# Shaping a nanobody against a Zooshikella HEAT repeat protein

The target, a HEAT repeat domain-containing protein from Zooshikella (possibly a single domain of it): MLLADSLAESDWNKLKKIWTIKNISWQRRFADVLSAVDSPSACTVLIDMLYSDNDEVLEEVVDSLHSILQSNIHKFSLTNSQRDKLSSFLKRCGRLYKPKVELLLSSSN

The starting nanobody: EVQLVESGGGLVQAGGSLRLSCVASGITISNDLMAWYRQPPGNERDWVATISGGGTYYADSVKGRFTVSRDNAKNTLYLQMNSLEPEDTATYYCWDIQYDIWGQGTLVTVSS

Backbone model:
Amino acid sequence: MLLADSLAESDWNKLKKIWTIKNISWQRRFADVLSAVDSPSACTVLIDMLYSDNDEVLEEVVDSLHSILQSNIHKFSLTNSQRDKLSSFLKRCGRLYKPKVELLLSSSN
Amino acid sequence: EVQLVESGGGLVQAGGSLRLSCVASGITISNDLMAWYRQPPGNERDWVATISGGGTYYADSVKGRFTVSRDNAKNTLYLQMNSLEPEDTATYYCWDIQYDIWGQGTLVTVSS
Repeated sequence: MLLADSLAESDWNKLKKIWTIKNISWQRRFADVLSAVDSPSACTVLIDMLYSDNDEVLEEVVDSLHSILQSNIHKFSLTNSQRDKLSSFLKRCGRLYKPKVELLLSSSN
Repeated sequence: EVQLVESGGGLVQAGGSLRLSCVASGITISNDLMAWYRQPPGNERDWVATISGGGTYYADSVKGRFTVSRDNAKNTLYLQMNSLEPEDTATYYCWDIQYDIWGQGTLVTVSS
């Protein structure tokens, strides 16, 4: 029985497992696609990408999560670890990203 | 070898229609997360549409005019483009996201 693996959920599960080994350009494009898809599954993968060590990827992820939050279609919550990643990024991110990071932290409790 | 090949581009007058094809070989694309991007002359590659196993998604600039679909029997991704405008002029690319494979592109020119 392969129903779950052959459905949209199967696509997301594969991508959740492999995004960390993809190059930076791919990860940035992927974050952009995830915000455009704007589904609960896509949002879950995007939140997982907060663990990226690359600030250019984090900028894209923050932009994408901010866009999802502003659409007000989905609520999402962040773990303490994920909030710590955002708080750390807040200290070093550019001026344009600071308000977005602050909103994500205040909205995700 | 894994390959995506776009076709169906050409010169068309504003208001016209074109159907782009992206034929895959070496992989089966039936449930893959795939996208169409376009690169207008002298500009960056812009997202156009995405298809997943469960849905389709569109940039605001093409919503209602473009439709992405796939034919599993032909292992082919399509982009139906209606009500074309000069600003749709670009090279169009298909992208299989999981495999990180792009086609070579097909040029669409929309004249006024």

The site was a largely hydrophobic patch of the target's helices and nearby loops. At the start, the binder's CDR1 met target Trp12 and Leu15, CDR2 met Val37, and CDR3 met Lys22, Trp26, Arg29, Phe30 and Val33, while framework tryptophans lay against Ala36 and Arg29. Numbering runs sequentially along each chain and follows no antibody scheme.

All structures and binding effects here were model predictions, and experiments might show otherwise. Each round mutated the binder and was compared with the working design, the best one so far.

## Round 1: Position 33

The first mutation put histidine in place of Leu33, a CDR1 residue that rested against target Trp12 and Leu15. The variant was predicted to be a far better binder than the start and became the working design.

His33 kept both contacts and hydrogen-bonded to the backbone of target Asp11, which binder Ser52 and Gly54 now also engaged. Adding polar bonds while preserving the packing probably helped in this setting.

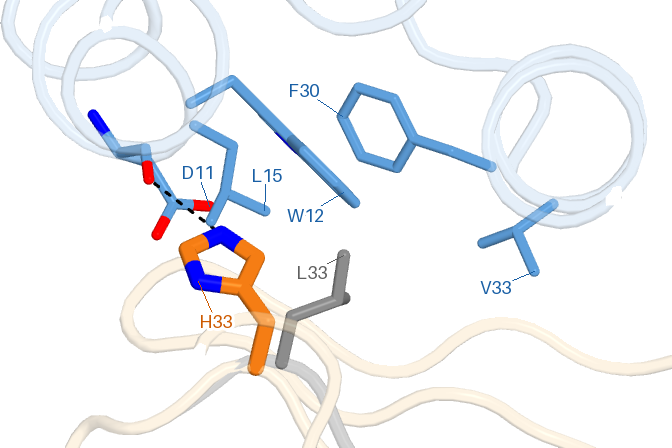
Histidine in place of Leu33 near target Asp11, Trp12 and Leu15, with the old side chain gray, the new one orange and target residues blue. Only one of the repeated predictions is pictured each time, with dashes for its possible hydrogen bonds; the discussion ignores those that don't recur across predictions.

## Round 2: Position 55

Arginine went in place of Gly55 in CDR2, which only grazed target Asp11. The variant's predicted affinity was lower than the working design's, and it was dropped.

Arg55 scarcely reached target Asp38, while binder Ser52 and Gly54 lost their bonds to Asp11. In this pose, the long side chain apparently disturbed the loop without gaining a firm partner.

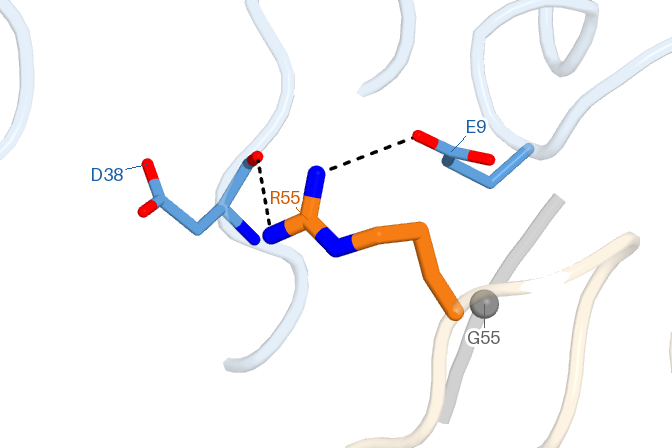
Arginine in place of Gly55, with target Glu9 and Asp38.

## Round 3: Positions 50 and 98

Isoleucine went in place of Thr50 in CDR2, and tyrosine in place of Gln98 in CDR3. The threonine had brushed target Trp12 and Val33; the glutamine had bonded to Lys14 and Lys22 and touched Leu15. The pair tightened the predicted hold on the target, and both were carried forward.

Ile50 packed against target Trp12, Val33 and Val37. Tyr98 lay on Leu15 and Ile18, keeping the backbone bond to Lys22. Both plausibly covered more nonpolar surface, though neither could be credited alone.

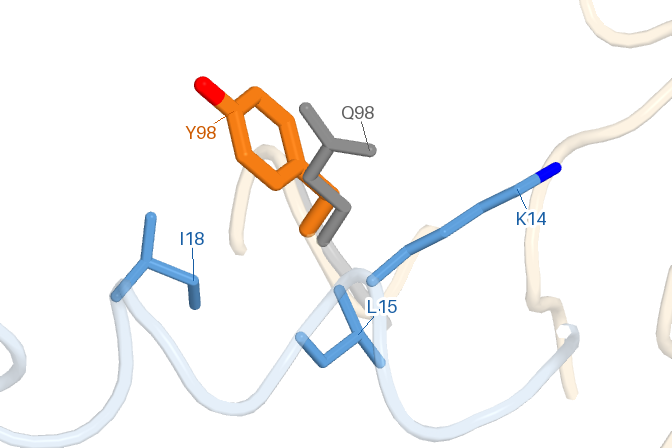
Tyrosine in place of Gln98, with target Lys14, Leu15 and Ile18.

## Round 4: Positions 33, 50 and 98

This round put valine in place of His33, tyrosine in place of Ile50 and phenylalanine in place of Tyr98. The old residues had respectively bonded to target Asp11, packed among Trp12, Val33 and Val37, and covered Leu15 and Ile18. The variant was modelled as a far worse binder and was discarded.

The valine could not reproduce the histidine's bonds, and binder Ser52 also let go of Asp11. Tyr50 gained bonds to the target backbone, but its bulk may have displaced neighboring residues. Phe98 kept the old contacts.

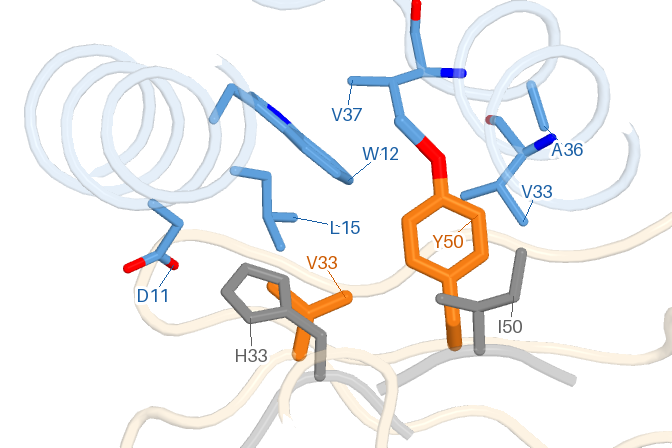
Tyrosine in place of Ile50 and valine in place of His33, with target Asp11, Trp12, Val33 and Val37.

## Round 5: Positions 50, 57 and 98

Valine went in place of Ile50, arginine in place of Tyr57 and phenylalanine in place of Tyr98. The first two old residues shared target Val37, and the third covered Leu15 and Ile18. Computed affinity fell far below the working design's.

No reliable binding arrangement emerged, so contacts could not explain the loss. Shrinking one CDR2 side chain and charging another beside a nonpolar patch was a possible cause.

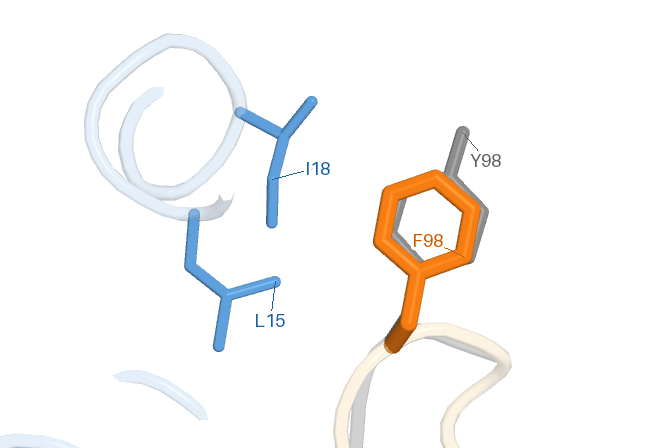
Phenylalanine in place of Tyr98, overlaid on the earlier design's pose, with target Leu15 and Ile18.

## Round 6: Position 97

Serine went in place of Ile97, a CDR3 residue that nestled against target Trp26 and Phe30 and bonded to Trp26 through its backbone. This left the predicted hold far looser.

The model could not place the variant with confidence. A small, polar serine presumably could not cover the aromatic surface, marking Ile97 as an anchor.

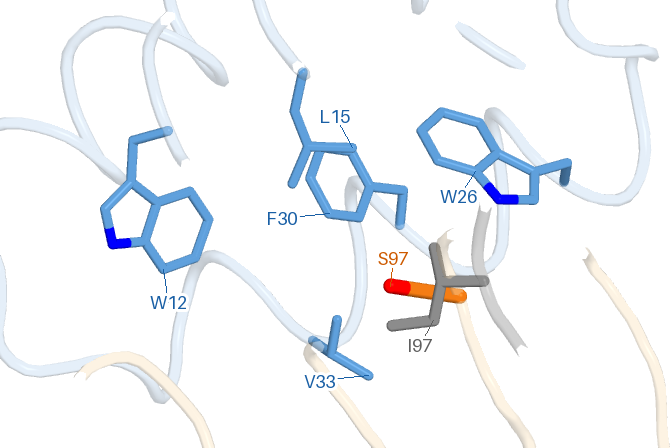
Serine in place of Ile97, with target Trp26, Phe30 and Val33.

## Round 7: Positions 95 and 97

Tyrosine went in place of Trp95, which lay against target Trp26 and Arg29, and leucine in place of Ile97, beside Trp26 and Phe30. The result was predicted to be a far worse binder than the working design.

Tyr95 hydrogen-bonded to target Arg29 but lost Trp26, while Leu97 kept its partners and added Leu15. Even a new salt bridge from binder Asp100 to Arg29 did not compensate, suggesting that close fit around Trp26 mattered more.

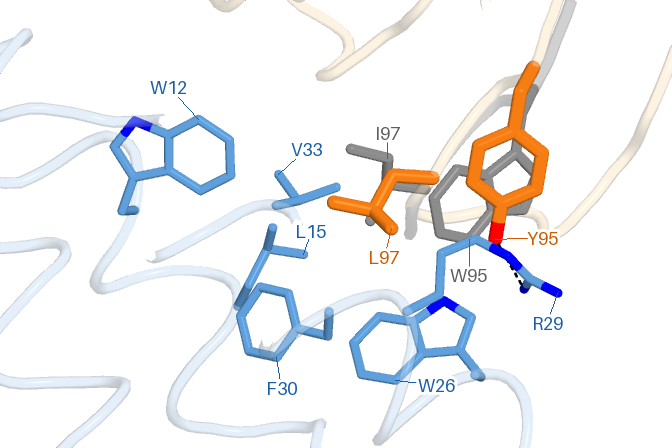
Leucine in place of Ile97 and tyrosine in place of Trp95, with target Trp26, Arg29 and Phe30.

## Round 8: Position 33

Leucine returned in place of His33, which bonded to target Asp11 and touched Trp12 and Leu15. Predicted affinity seemed about the same, and the working design kept its histidine.

Leu33 lost Asp11, but binder Ile97 gained target Val33 and Tyr98 gained Lys14. With Ile50 and Tyr98 present, the histidine's earlier advantage had apparently faded.

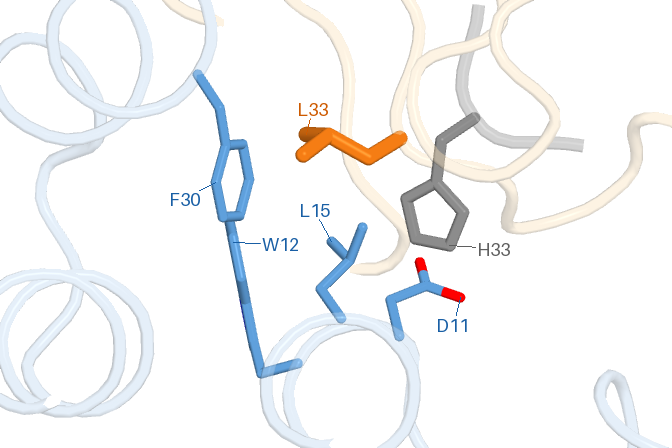
Leucine in place of His33, with target Asp11, Trp12 and Leu15.

## Round 9: Positions 33, 52 and 98

Asparagine went in place of His33, leucine in place of Ser52 and aspartate in place of Tyr98. The first two old residues both engaged target Asp11 and Trp12; the tyrosine covered Leu15 and Ile18. The mutations loosened the modelled hold and were not kept.

Asn33 made little contact, and Leu52 met target Trp12 and Val37 as binder Ile50 lost them. Asp98 formed a salt bridge with target Lys14, probably too little to offset the lost packing and Asp11 bonds.

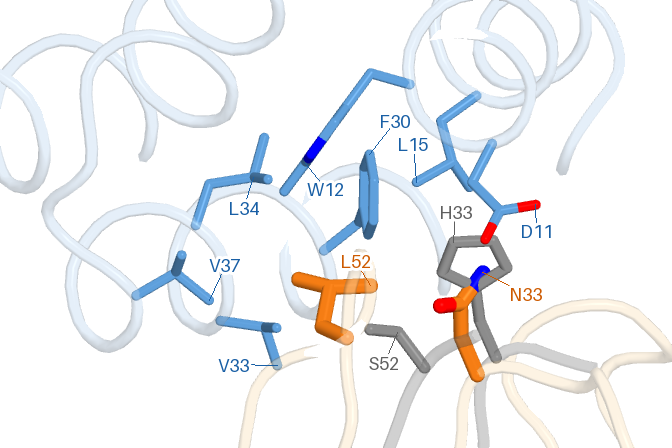
Leucine in place of Ser52 and asparagine in place of His33, with target Asp11, Trp12, Leu15 and Val37.

## Round 10: Position 97

Valine went in place of Ile97, against target Trp26 and Phe30. The variant was predicted to be a worse binder than the working design.

Val97 kept the same partners, but binder His33 lost its bonds to target Asp11 and Ile50 lost Trp12. Removing one carbon may have changed how the binder sat in this pose.

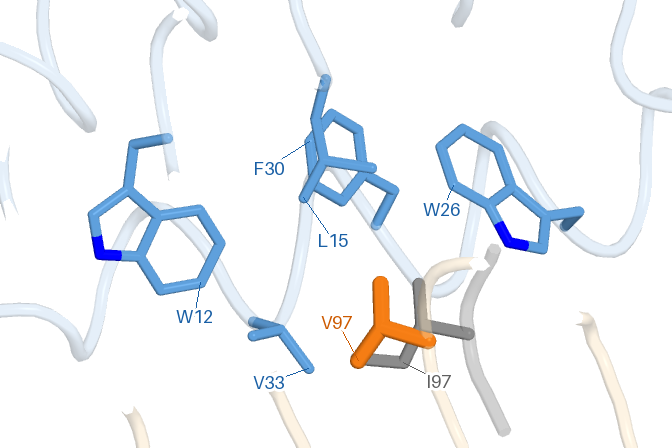
Valine in place of Ile97, with target Trp26, Phe30 and Val33.

## Round 11: Positions 33, 52 and 55

Leucine went in place of His33, alanine in place of Ser52 and arginine in place of Gly55. The histidine and serine both engaged target Asp11 and Trp12, whereas the glycine had no lasting partner. Predicted affinity was higher, and this variant became the working design.

The pose shifted, bringing Leu33 and Ala52 against target Leu7. Arg55 lay along target Asp5 and Ser6, made a backbone bond with Asp5 and formed a salt bridge with Asp38. Alone, arginine had been unfavorable and leucine neutral, so the gain plausibly came from the combination trading Asp11 for the target's N-terminal loop.

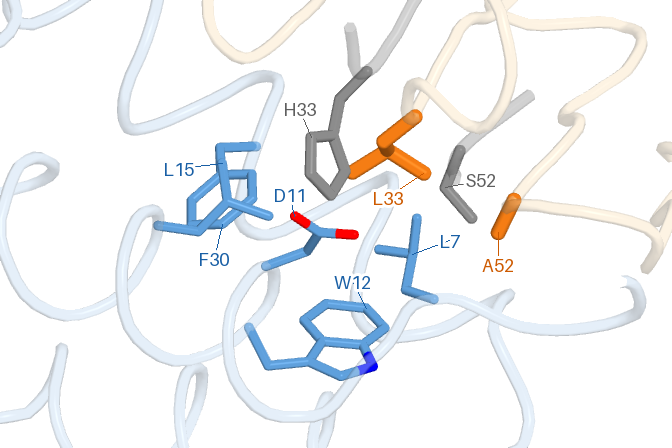
Leucine in place of His33 and alanine in place of Ser52, with target Leu7, Asp11 and Trp12.

## Round 12: Positions 54, 57 and 97

Proline went in place of Gly54, phenylalanine in place of Tyr57 and valine in place of Ile97. The old residues had respectively made a backbone bond with target Asp5, covered Ala36 through Asp38, and met Trp26, Phe30 and Val33. The predicted hold stayed much as it was, and nothing was adopted.

Pro54 lost the Asp5 bond, Phe57 a hydrogen bond to Asp38, and Val97 the Val33 contact. The contacts did not explain why valine was tolerated here, though the new pose or accompanying mutations may have compensated.

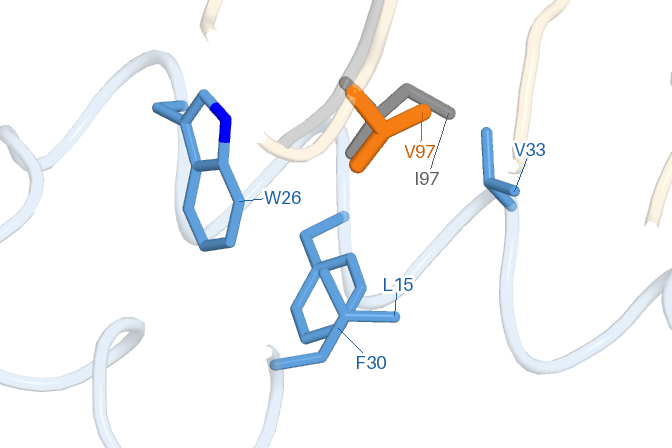
Valine in place of Ile97, with target Leu15, Trp26, Phe30 and Val33.

## Round 13: Position 52

Tyrosine went in place of Ala52, which touched target Leu7. The variant was computed to be a worse binder than the working design.

Tyr52 met target Trp12 instead, and binder Arg55 lost its packing along Asp5 and Ser6. The ring was probably too large to let CDR2 lie close to that loop.

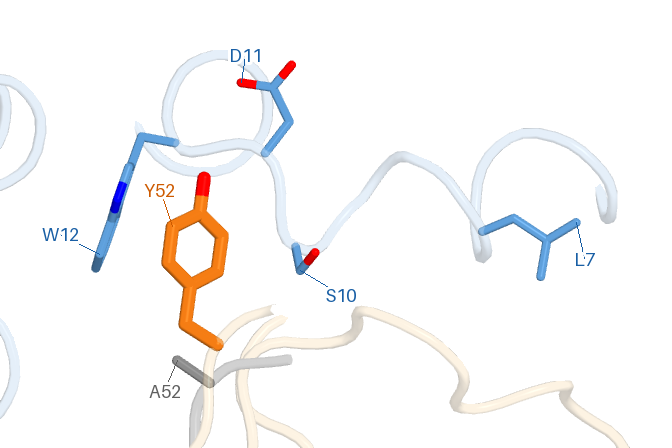
Tyrosine in place of Ala52, with target Leu7 and Trp12.

## Round 14: Position 57

Methionine went in place of Tyr57, which covered target Ala36, Val37 and Asp38 and hydrogen-bonded to the last. Modelled affinity was about the same, so tyrosine stayed.

Met57 retained only Val37, whose backbone gained a bond from binder Arg55. Neither the ring nor its hydroxyl appeared essential.

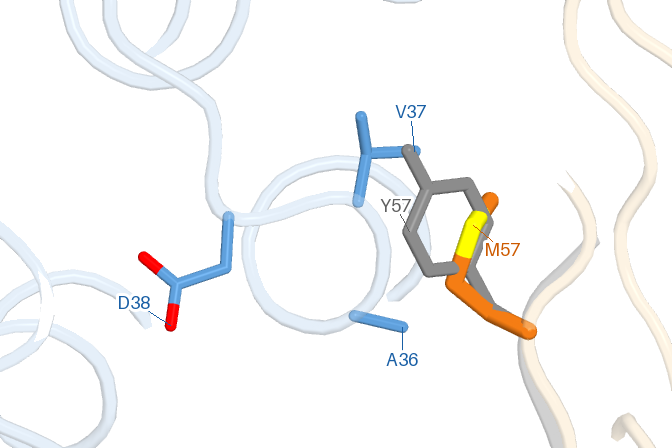
Methionine in place of Tyr57, with target Ala36, Val37 and Asp38.

## Round 15: Positions 50 and 57

Tyrosine went in place of Ile50, which touched target Val33, and tryptophan in place of Tyr57, over Ala36 through Asp38. The pair left the predicted hold looser.

Tyr50 spread onto target Ala36 and Val37, while Trp57 met Ser6 and Val37 and lost Asp38. Two enlarged side chains may have competed for the same surface.

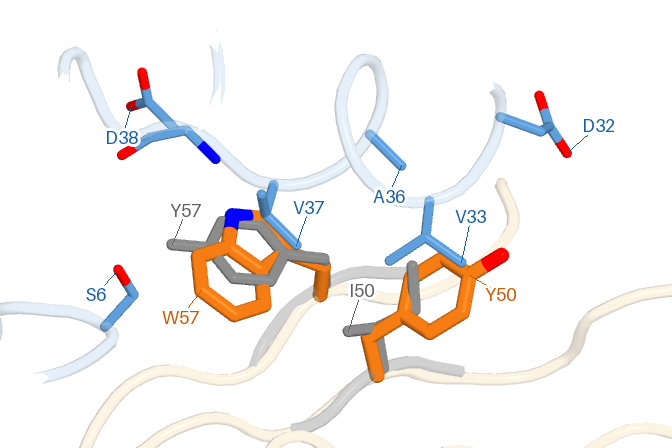
Tryptophan in place of Tyr57 and tyrosine in place of Ile50, with target Ser6, Val33, Ala36 and Val37.

## Round 16: Positions 55, 57 and 95

Lysine went in place of Arg55, and valine in place of both Tyr57 and Trp95. The arginine had engaged target Asp5, Ser6 and Asp38, the tyrosine Ala36 through Asp38, and the tryptophan Trp26 and Arg29. The variant was predicted to be a far worse binder.

Lys55 and Val57 only skimmed the target, and Val95 made no consistent contact. Losing both large rings probably left too much surface uncovered.

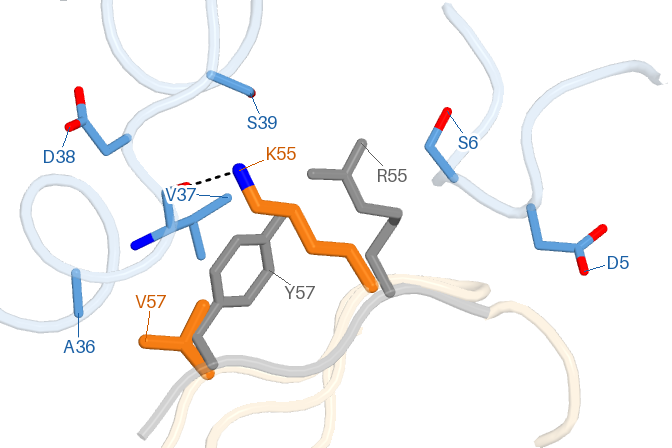
Lysine in place of Arg55 and valine in place of Tyr57, with target Asp5, Ala36, Val37 and Asp38.

## Round 17: Positions 55 and 99

Lysine went in place of Arg55, the partner of target Asp5, Ser6 and Asp38, and histidine in place of Tyr99, which grazed Lys22 from CDR3. Predicted affinity seemed essentially unchanged, and the working design stood.

Lys55 kept only Ser6, and His99 remained peripheral. This suggested that the previous round's loss lay mainly with the valines.

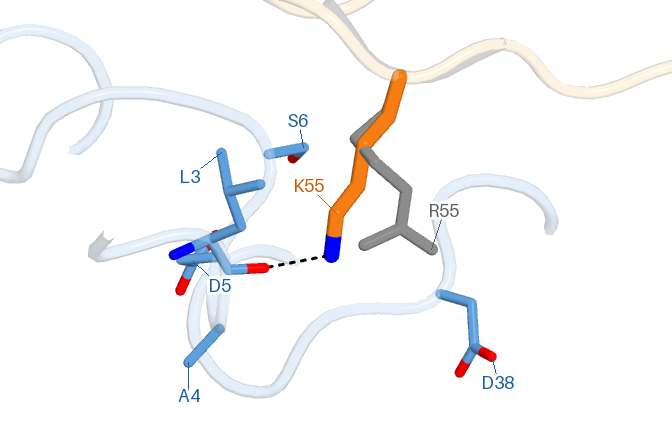
Lysine in place of Arg55, with target Asp5, Ser6 and Asp38.

## Round 18: Positions 55 and 99

Phenylalanine went in place of both Arg55 and Tyr99, the first salt-bridged to target Asp38 and the second just reaching Lys22. The computed hold remained about as it was, and neither mutation was kept.

Phe55 rested on target Ser6, and Phe99 stayed marginal. Since an uncharged ring served here, the salt bridge was apparently dispensable.

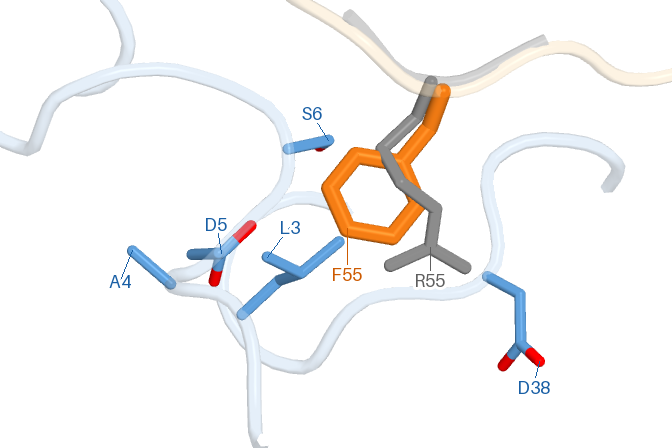
Phenylalanine in place of Arg55, with target Asp5, Ser6 and Asp38.

## Round 19: Position 98

Phenylalanine went in place of Tyr98, which covered target Lys14, Leu15 and Ile18 and bonded to Lys22 through its backbone. The variant was predicted to be about as good a binder as the working design, which was retained.

Phe98 preserved every contact, so the hydroxyl seemed to add little. This mutation was therefore an unlikely cause of the losses in rounds 4 and 5.

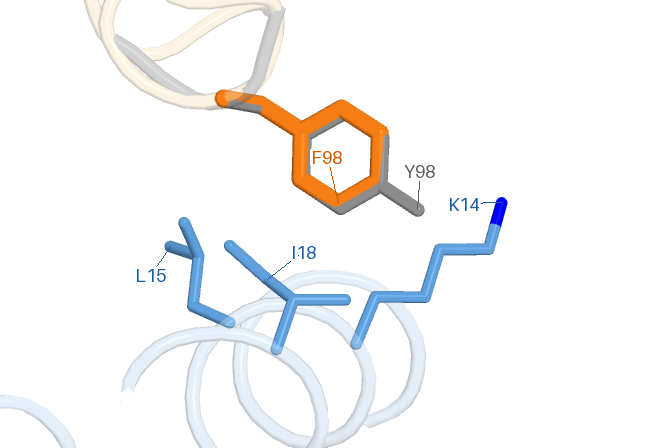
Phenylalanine in place of Tyr98, with target Lys14, Leu15 and Ile18.

## What the predictions favored

The best design overall came from round 11: EVQLVESGGGLVQAGGSLRLSCVASGITISNDLMAWYRQPPGNERDWVAIIAGGRTYYADSVKGRFTVSRDNAKNTLYLQMNSLEPEDTATYYCWDIYYDIWGQGTLVTVSS

It differed from the start at Ile50, Ala52, Arg55 and Tyr98, with position 33 back to leucine. Its interface was modelled confidently, and its predicted binding was far better than the start's.

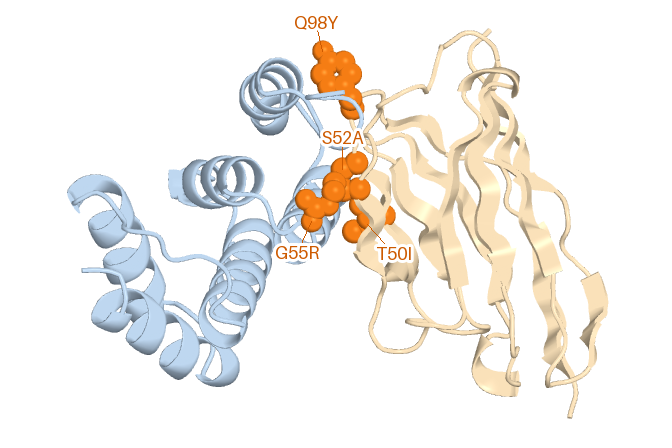
The whole final complex, with the target pale blue, the binder pale orange and side chains differing from the start as orange spheres.

The predictions favored a hydrophobic CDR3 over the target's helices. Isoleucine at binder position 97 suited target Trp26, Phe30 and Val33, and either tyrosine or phenylalanine at 98 suited Leu15 and Ile18. Tryptophan at 95, against target Trp26 and Arg29, appeared important, although it was never changed alone.

Elsewhere, they favored moderate size: isoleucine at binder position 50 against target Val33, and leucine at 33 with a small residue at 52 against Leu7. In that pose, position 55 accepted arginine, lysine or phenylalanine along target Ser6, and 57 accepted tyrosine, phenylalanine or methionine over Val37.

The changes to avoid were a small polar residue at 97, bulk at 52 and, on the evidence of combined mutations, tyrosine at 50 or a smaller residue at 95. New salt bridges did not rescue predicted binding in variants that gave up close nonpolar packing.